# Designing an antibody Fv against ferrous iron transport protein A

Target, ferrous iron transport protein A from Oscillospiraceae: MSLISLNTLAVGEKAYVSKLGFGAKDRRRMQDIGLIDGTRVECLGKAISGDPAAYLIRGAVIALRSEDAAKIAVSKI

Starting Fv: VH: QVQLQESGGGLVQPRGSLKLSCAASGFTFSDYWMNWVRQAPGKGLEWVARIADKDDDYATYYADSVRDRFTISRDDSQSMLYLQMNNLKTEDTGIYYCVRNIRRGFFDYWGQGTTLTVSS VL: DIQLTQSPSSLAVSAGEKVTMNCKSSQNLNVSGVDVNPLAWYRQKPGQSPKLLIYWASTRASGVPDRFTGSGSGTDFTLTISSVQAEDLAVYYCKQWLSGNTFGGGTKLEIK

Folding the sequences together gives this model.
Amino acid sequence: MSLISLNTLAVGEKAYVSKLGFGAKDRRRMQDIGLIDGTRVECLGKAISGDPAAYLIRGAVIALRSEDAAKIAVSKI
Amino acid sequence: QVQLQESGGGLVQPRGSLKLSCAASGFTFSDYWMNWVRQAPGKGLEWVARIADKDDDYATYYADSVRDRFTISRDDSQSMLYLQMNNLKTEDTGIYYCVRNIRRGFFDYWGQGTTLTVSS
Amino acid sequence: DIQLTQSPSSLAVSAGEKVTMNCKSSQNLNVSGVDVNPLAWYRQKPGQSPKLLIYWASTRASGVPDRFTGSGSGTDFTLTISSVQAEDLAVYYCKQWLSGNTFGGGTKLEIK
Repeated sequence: MSLISLNTLAVGEKAYVSKLGFGAKDRRRMQDIGLIDGTRVECLGKAISGDPAAYLIRGAVIALRSEDAAKIAVSKI
Repeated sequence: QVQLQESGGGLVQPRGSLKLSCAASGFTFSDYWMNWVRQAPGKGLEWVARIADKDDDYATYYADSVRDRFTISRDDSQSMLYLQMNNLKTEDTGIYYCVRNIRRGFFDYWGQGTTLTVSS
Repeated sequence: DIQLTQSPSSLAVSAGEKVTMNCKSSQNLNVSGVDVNPLAWYRQKPGQSPKLLIYWASTRASGVPDRFTGSGSGTDFTLTISSVQAEDLAVYYCKQWLSGNTFGGGTKLEIK
């Protein structure tokens, strides 16, 4: 188990949300889409450029830009 | 109120076996990763093992010092954590704590501990 | 593996004095890009189990008095007790969870 930023999660890997590094407004927005402590996330794929990436979050497929995913600490299984 | 109560410690000969138990109450046990942490007499703390919850298929992780000798397990219906210890060595002597893990990786509640003595 | 080195190994102070103790990590604990540090501090009073004081380097656990302050980032972390009380007689441990689970060797605090 290791703690990493979400943008470094490889395709097919799973992790749990541990801490968000956003200011209050953006943190609320990320929490509203399901990025709350303990939520399981899985990297489903990355664009050819590597940005954005698609994540499975609480049953929904959410695209996140690398700069946003880099502000999310996750515990890799 | 969160409570963790360990039991099953005692005096065992080298190469012997013993099973520790931990009864949990005051929280939804099945939602938490659980750990064993030990402390040799007069020494510091050493993490021993962790077991994940059902969502991670109860995945288990062990310190190198105990891998292949110790088995962590849980029974969510009874809110029990276990540690089966085989092929015990004198360096396994110490107090064993049942520890609740928040999935983010830190330990927030510890039991009182149960003492294992492995005498040569 | 990440090693945590605590200093001093022991110290004695008078009640009411300020105490500073250190935890040094063999690796940078800052989670790249998130600017958070997965480091906790625990207090173990004589004959008792450890109790969580601080997590994420500087966040006080519920019920922990304001006199306990965690600070630092990267490789160097500090626990400060602003006005030591008799009940603070204990061994203090740092713990990291960036990779694996590692405790420091402890700092023993005695009250003169």

Binder residues are marked VH or VL and numbered sequentially along each chain; unmarked residues belong to the target.

The site consists largely of strands and loops. At the start, VH Trp33 and VH Arg50 rest against Met1, while VH Asp56 touches Tyr16 and Ile77. VL covers Leu3, Lys19 and the stretch from Lys71 to Ala73.

All structures and binding effects here are computed estimates that only experiments could confirm. Each variant is compared with the parent, the best design so far.

## 1. VH Asp53 to His

Q: Briefly, what does VH Asp53 to His do to predicted binding?

A: Essentially nothing. Both side chains only graze Tyr16 from CDR-H2. VH Asp56 gains a salt bridge to Arg40, without evident benefit, and the parent stays.

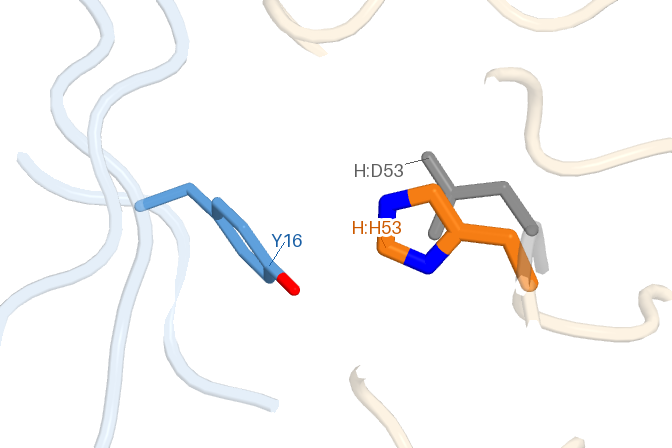
VH Asp53 to His beside Tyr16, with the old side chain gray, the new one orange and the target blue. These views use one predicted model apiece and draw its polar contacts as dashes; a bond that most other predictions lack is treated as absent in the text.

## 2. VH Arg103 to Ser, VL Ser32 to Tyr

Q: Is the target predicted to be bound less tightly after VH Arg103 to Ser and VL Ser32 to Tyr?

A: Yes, less tightly. In the parent, VH Arg103 (CDR-H3) brushes Gly38 and Ser75, and VL Ser32 (CDR-L1) brushes Ser5 and Ala70. The variant cannot be placed reliably on the target, so contacts offer no explanation. Both mutations are dropped.

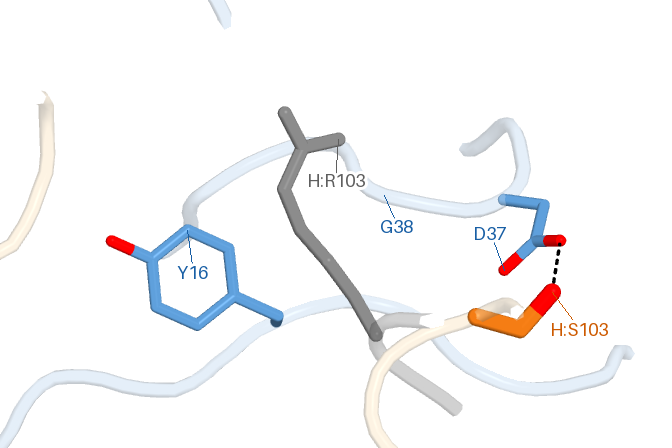
VH Arg103 to Ser, with Tyr16, Asp37 and Gly38.

## 3. VH Arg103 to Asp, VL Ser99 to Leu

Q: Would VH Arg103 to Asp with VL Ser99 to Leu make a better predicted binder?

A: Probably not; it looks worse. One mutation reverses a charge, and the other enlarges a CDR-L3 residue that skims Met1 and Ser2. The pose is again uncertain, neither mutation can be singled out, and the parent stays.

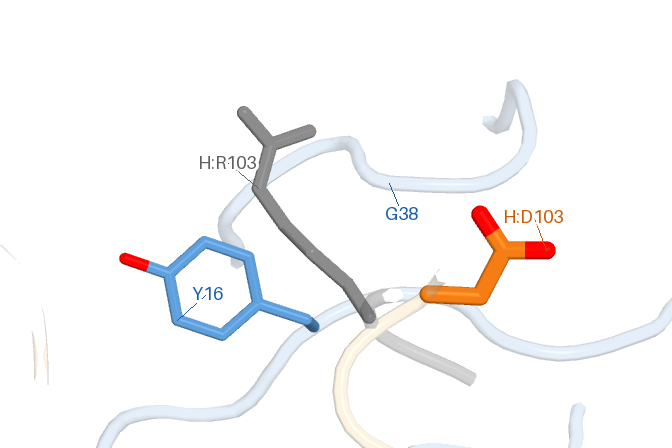
VH Arg103 to Asp, with Tyr16 and Gly38.

## 4. VL Ser32 to Asn, VL Ser99 to Tyr

Q: Will VL Ser32 to Asn and VL Ser99 to Tyr let the modelled binder engage the target more strongly?

A: No, much less strongly. Two small serines at the interface edge become larger, and no dependable pose emerges. Their faint original contacts do not explain the loss. Neither mutation is kept.

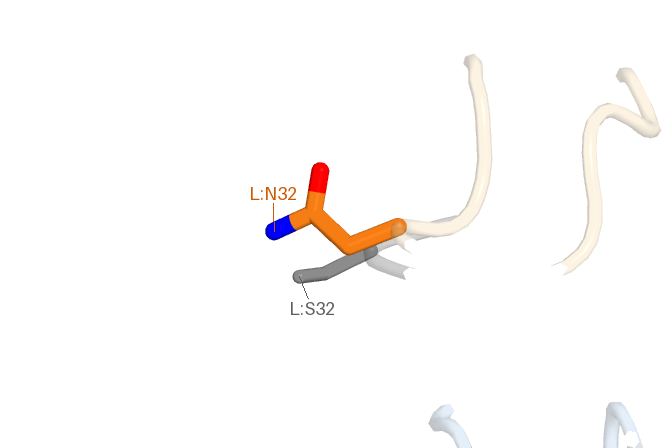
VL Ser32 to Asn, with no target residue near enough to draw.

## 5. VH Gly105 to Ala, VL Leu98 to Gln

Q: Do VH Gly105 to Ala and VL Leu98 to Gln improve predicted binding?

A: No, they are roughly neutral. VH position 105 shifts its light touch from Met1 to Ser18. VL Gln98 preserves the backbone pairing with Leu3 but trades leucine's packing for another hydrogen bond to that backbone, possibly an even exchange. The parent stays.

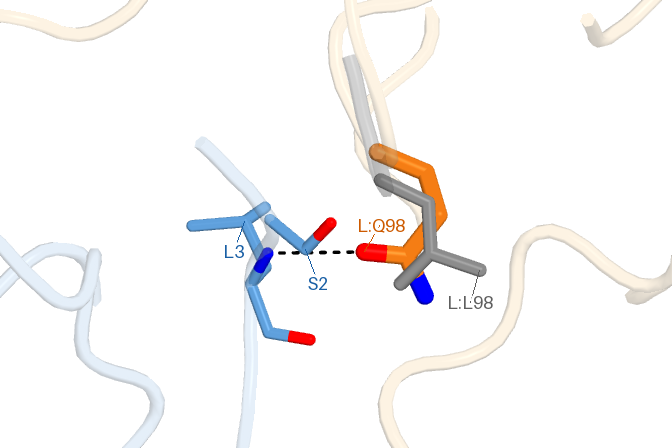
VL Leu98 to Gln, with Ser2 and Leu3.

## 6. VH Asp56 to Phe

Q: Briefly, how does VH Asp56 to Phe affect predicted binding?

A: It improves it greatly. The CDR-H2 aspartate hydrogen-bonds to Tyr16 and lies against Tyr16 and Ile77. Phenylalanine gives up the bond but extends the packing to Lys14 and Ala15, while VH Arg50 and VH Ala52 now reach Ile77. This largely nonpolar patch probably suits a ring better than a charge that is costly to strip of water. This variant becomes the parent.

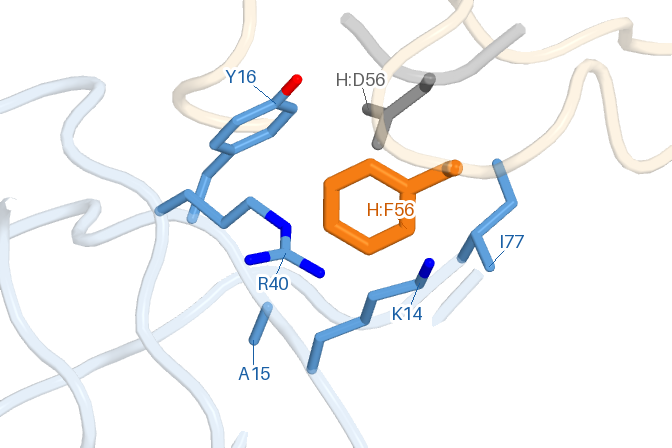
VH Asp56 to Phe, with Lys14, Ala15, Tyr16, Arg40 and Ile77.

## 7. VH Ala52 to Ile, VH Arg104 to Val

Q: Is the target expected to be bound less tightly after VH Ala52 to Ile and VH Arg104 to Val?

A: No, about equally tightly. VH Ile52 meets Ile77 just as alanine does. In CDR-H3, VH Val104 keeps the backbone hydrogen bond to Ser18 but loses the one to Ser75 and arginine's salt bridge to Asp37. That bridge appears dispensable, unless the second mutation compensates. The parent stays.

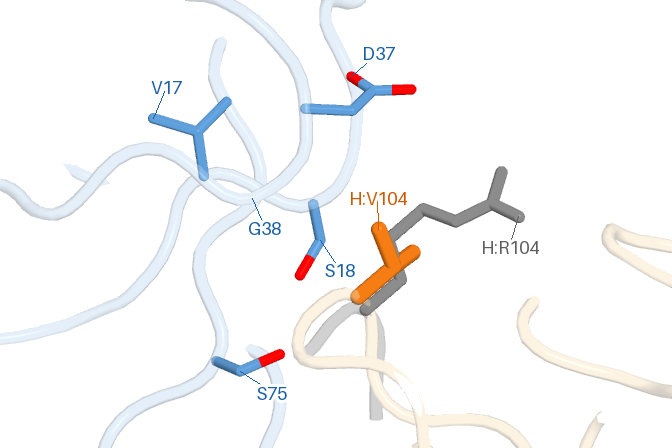
VH Arg104 to Val, with Ser18, Asp37 and Ser75.

## 8. VH Asp53 to Glu

Q: Would VH Asp53 to Glu make the binder better in the prediction?

A: Probably not; it looks worse. In this parent, VH Asp53 both hydrogen-bonds to Tyr16 and packs against it. Glutamate retains only the bond, and VH Asp55 and VH Arg103 lose their own bonds to Tyr16. The longer side chain may disturb these neighbours. It is dropped.

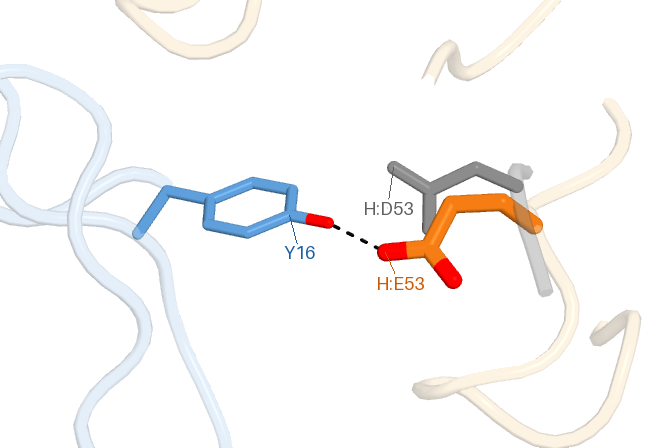
VH Asp53 to Glu beside Tyr16.

## 9. VH Asp53 to Thr

Q: Will VH Asp53 to Thr let the modelled binder engage the target more strongly?

A: Yes, more strongly. Threonine also keeps the Tyr16 hydrogen bond without the packing, but the neighbouring bonds survive. VH Trp33 gains contact with Lys76, and VL Val34 with Lys19. A short, uncharged hydrogen-bonding side chain seems to fit here. This variant becomes the parent.

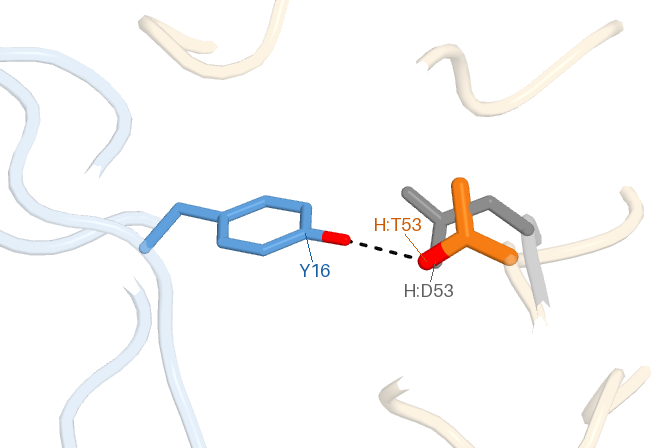
VH Asp53 to Thr beside Tyr16.

## 10. VH Phe56 to Trp

Q: Does VH Phe56 to Trp improve predicted binding?

A: No, it makes binding far worse. The larger ring still covers Ala15, Tyr16 and Ile77 but leaves Lys14 for Arg40. VH Trp33 loses Ser75 and Lys76, and VH Arg50 loses Ile77, suggesting that the bulk displaces the binder. The parent stays.

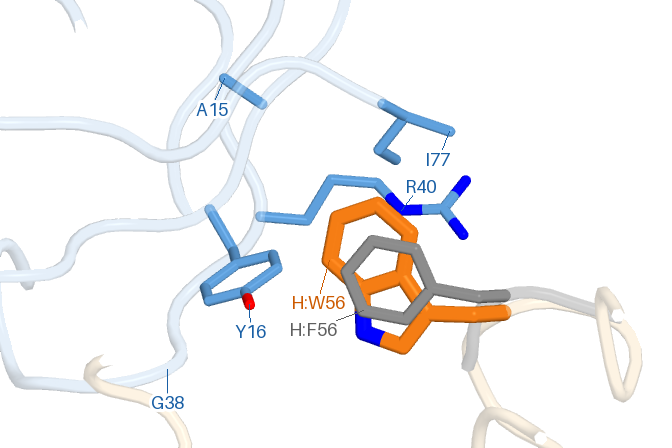
VH Phe56 to Trp, with the old binder laid onto the new pose, beside Ala15, Tyr16, Arg40 and Ile77.

## 11. VH Thr53 to Ile

Q: Briefly, what does VH Thr53 to Ile do to predicted binding?

A: It impairs it severely. Isoleucine is branched like threonine but larger and without a hydroxyl. The Tyr16 hydrogen bond disappears, no lasting contact replaces it, and VH Trp33 and VH Arg50 lose the same contacts as in variant 10. That bond may help seat the loop. Threonine stays.

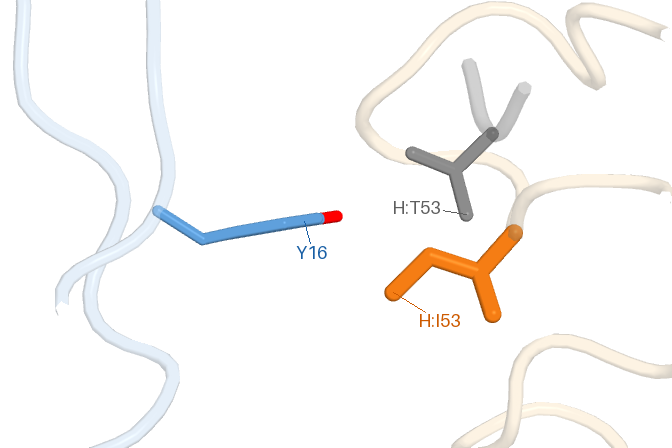
VH Thr53 to Ile beside Tyr16.

## 12. VH Trp33 to Leu, VH Arg104 to Ser

Q: Is the target predicted to be bound less tightly after VH Trp33 to Leu and VH Arg104 to Ser?

A: No, more tightly. In CDR-H1, tryptophan touches Met1, Tyr16 and Ser75 through Ile77, whereas leucine touches only Tyr16. VH Ser104 stops packing against Asp37 but keeps the backbone hydrogen bonds to Ser18 and Ser75. These reduced contacts do not explain the gain, and neither mutation is tested alone. Both enter the new parent.

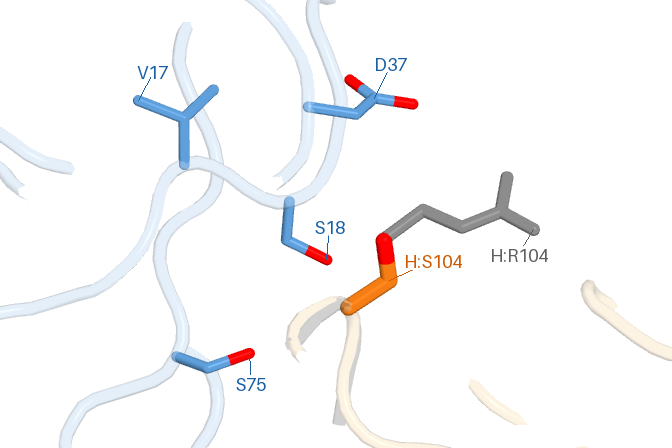
VH Arg104 to Ser, with Ser18, Asp37 and Ser75.

## 13. VH Arg103 to Trp

Q: Would VH Arg103 to Trp make a better predicted binder?

A: Probably not; it looks worse. Both side chains lie against Tyr16 and Gly38, but tryptophan loses the hydrogen bonds to the Gly38 backbone and to Ser75. VH Asp55 also releases Tyr16, and VH Ser104 loses its bond to Ser18. Packing alone seems insufficient, and arginine stays.

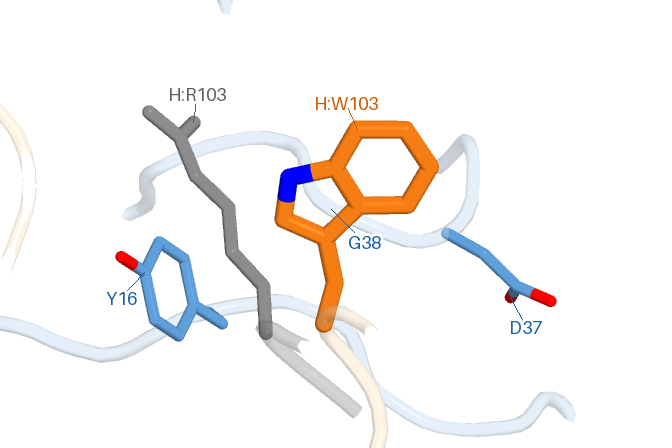
VH Arg103 to Trp, with Tyr16, Asp37 and Gly38.

## 14. VH Phe56 to Leu, VL Ser32 to Thr

Q: Will VH Phe56 to Leu and VL Ser32 to Thr let the modelled binder engage the target more strongly?

A: No, less strongly. Leucine reaches Lys14, Tyr16 and Ile77 but misses Ala15, and the VH Asp55 backbone hydrogen bond moves from Lys14 to Arg40. VL Thr32 adds a backbone hydrogen bond to Ser5, yet the pair falls short. The parent stays.

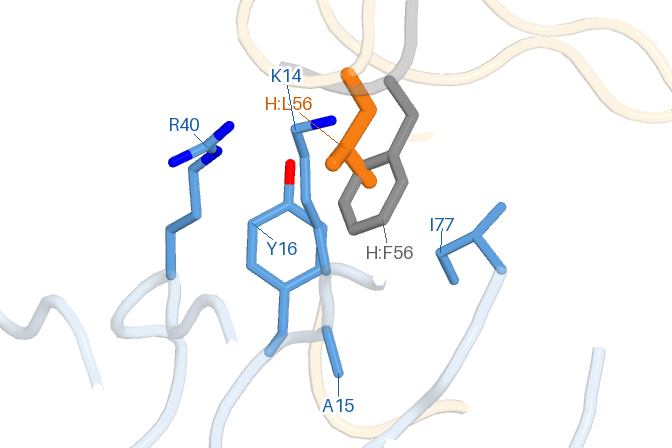
VH Phe56 to Leu, with Lys14, Ala15, Tyr16, Arg40 and Ile77.

## 15. VH Phe56 to Leu, VL Ser99 to Leu

Q: Do VH Phe56 to Leu and VL Ser99 to Leu improve predicted binding?

A: No, they make it far worse. Ala15 is again uncovered and VH Asp55 again switches partners, while VL Leu99 still only skims Met1 and Ser2. Losing the ring may contribute in both variants, though neither isolates it, and contacts do not explain the larger drop here. Both mutations are dropped.

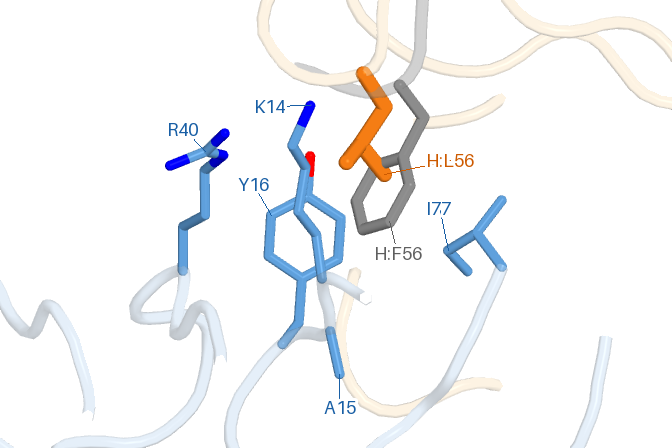
VH Phe56 to Leu, with Lys14, Ala15, Tyr16, Arg40 and Ile77.

## 16. VL Ser99 to Gln

Q: Briefly, how does VL Ser99 to Gln affect predicted binding?

A: No appreciable effect. Glutamine, like serine, makes only glancing contact with Met1 and Ser2, so its extra length apparently finds nothing to grip. The parent stays.

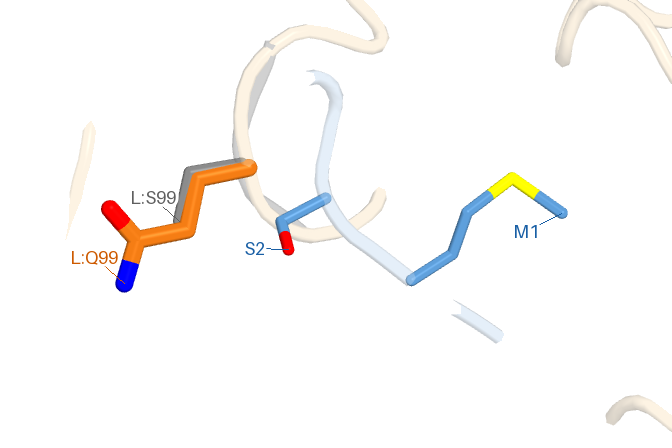
VL Ser99 to Gln, with Met1 and Ser2.

## What this target wants

The best design is variant 12, carrying VH Leu33, Thr53, Phe56 and Ser104. Its modelled interface is confident, and it is predicted to bind far better than the start.

Final Fv: VH: QVQLQESGGGLVQPRGSLKLSCAASGFTFSDYLMNWVRQAPGKGLEWVARIATKDFDYATYYADSVRDRFTISRDDSQSMLYLQMNNLKTEDTGIYYCVRNIRSGFFDYWGQGTTLTVSS VL: DIQLTQSPSSLAVSAGEKVTMNCKSSQNLNVSGVDVNPLAWYRQKPGQSPKLLIYWASTRASGVPDRFTGSGSGTDFTLTISSVQAEDLAVYYCKQWLSGNTFGGGTKLEIK

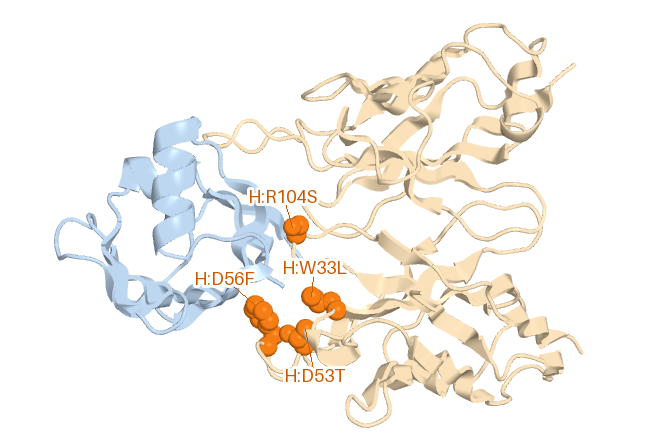
The final complex, with the target pale blue, the binder pale orange and the mutated side chains as orange spheres.

The predictions favor an interface built around Tyr16. They prefer phenylalanine at VH 56, spanning Lys14 to Tyr16 and Ile77, and a small, neutral hydrogen-bonding residue at VH 53. VH Asp55 and VH Arg103 supply further hydrogen bonds, the latter reaching the Gly38 backbone. Smaller residues at VH 33 and 104 are favored as a pair, with the VH 104 backbone holding Ser18 and Ser75.

On the VL side, Val31, Val34, Val36, Pro38 and Trp56 provide nonpolar cover for Leu3, Lys19 and Lys71 to Ala73, although none of them is varied. The backbones of VL Leu98 and VL Gly100 pair with Leu3 and Met1.

The predictions argue against aspartate or tryptophan at VH 56, and probably leucine too, against glutamate or isoleucine at VH 53, and against replacing VH Arg103. No variant that enlarges the peripheral VL Ser32 or VL Ser99 shows a predicted gain.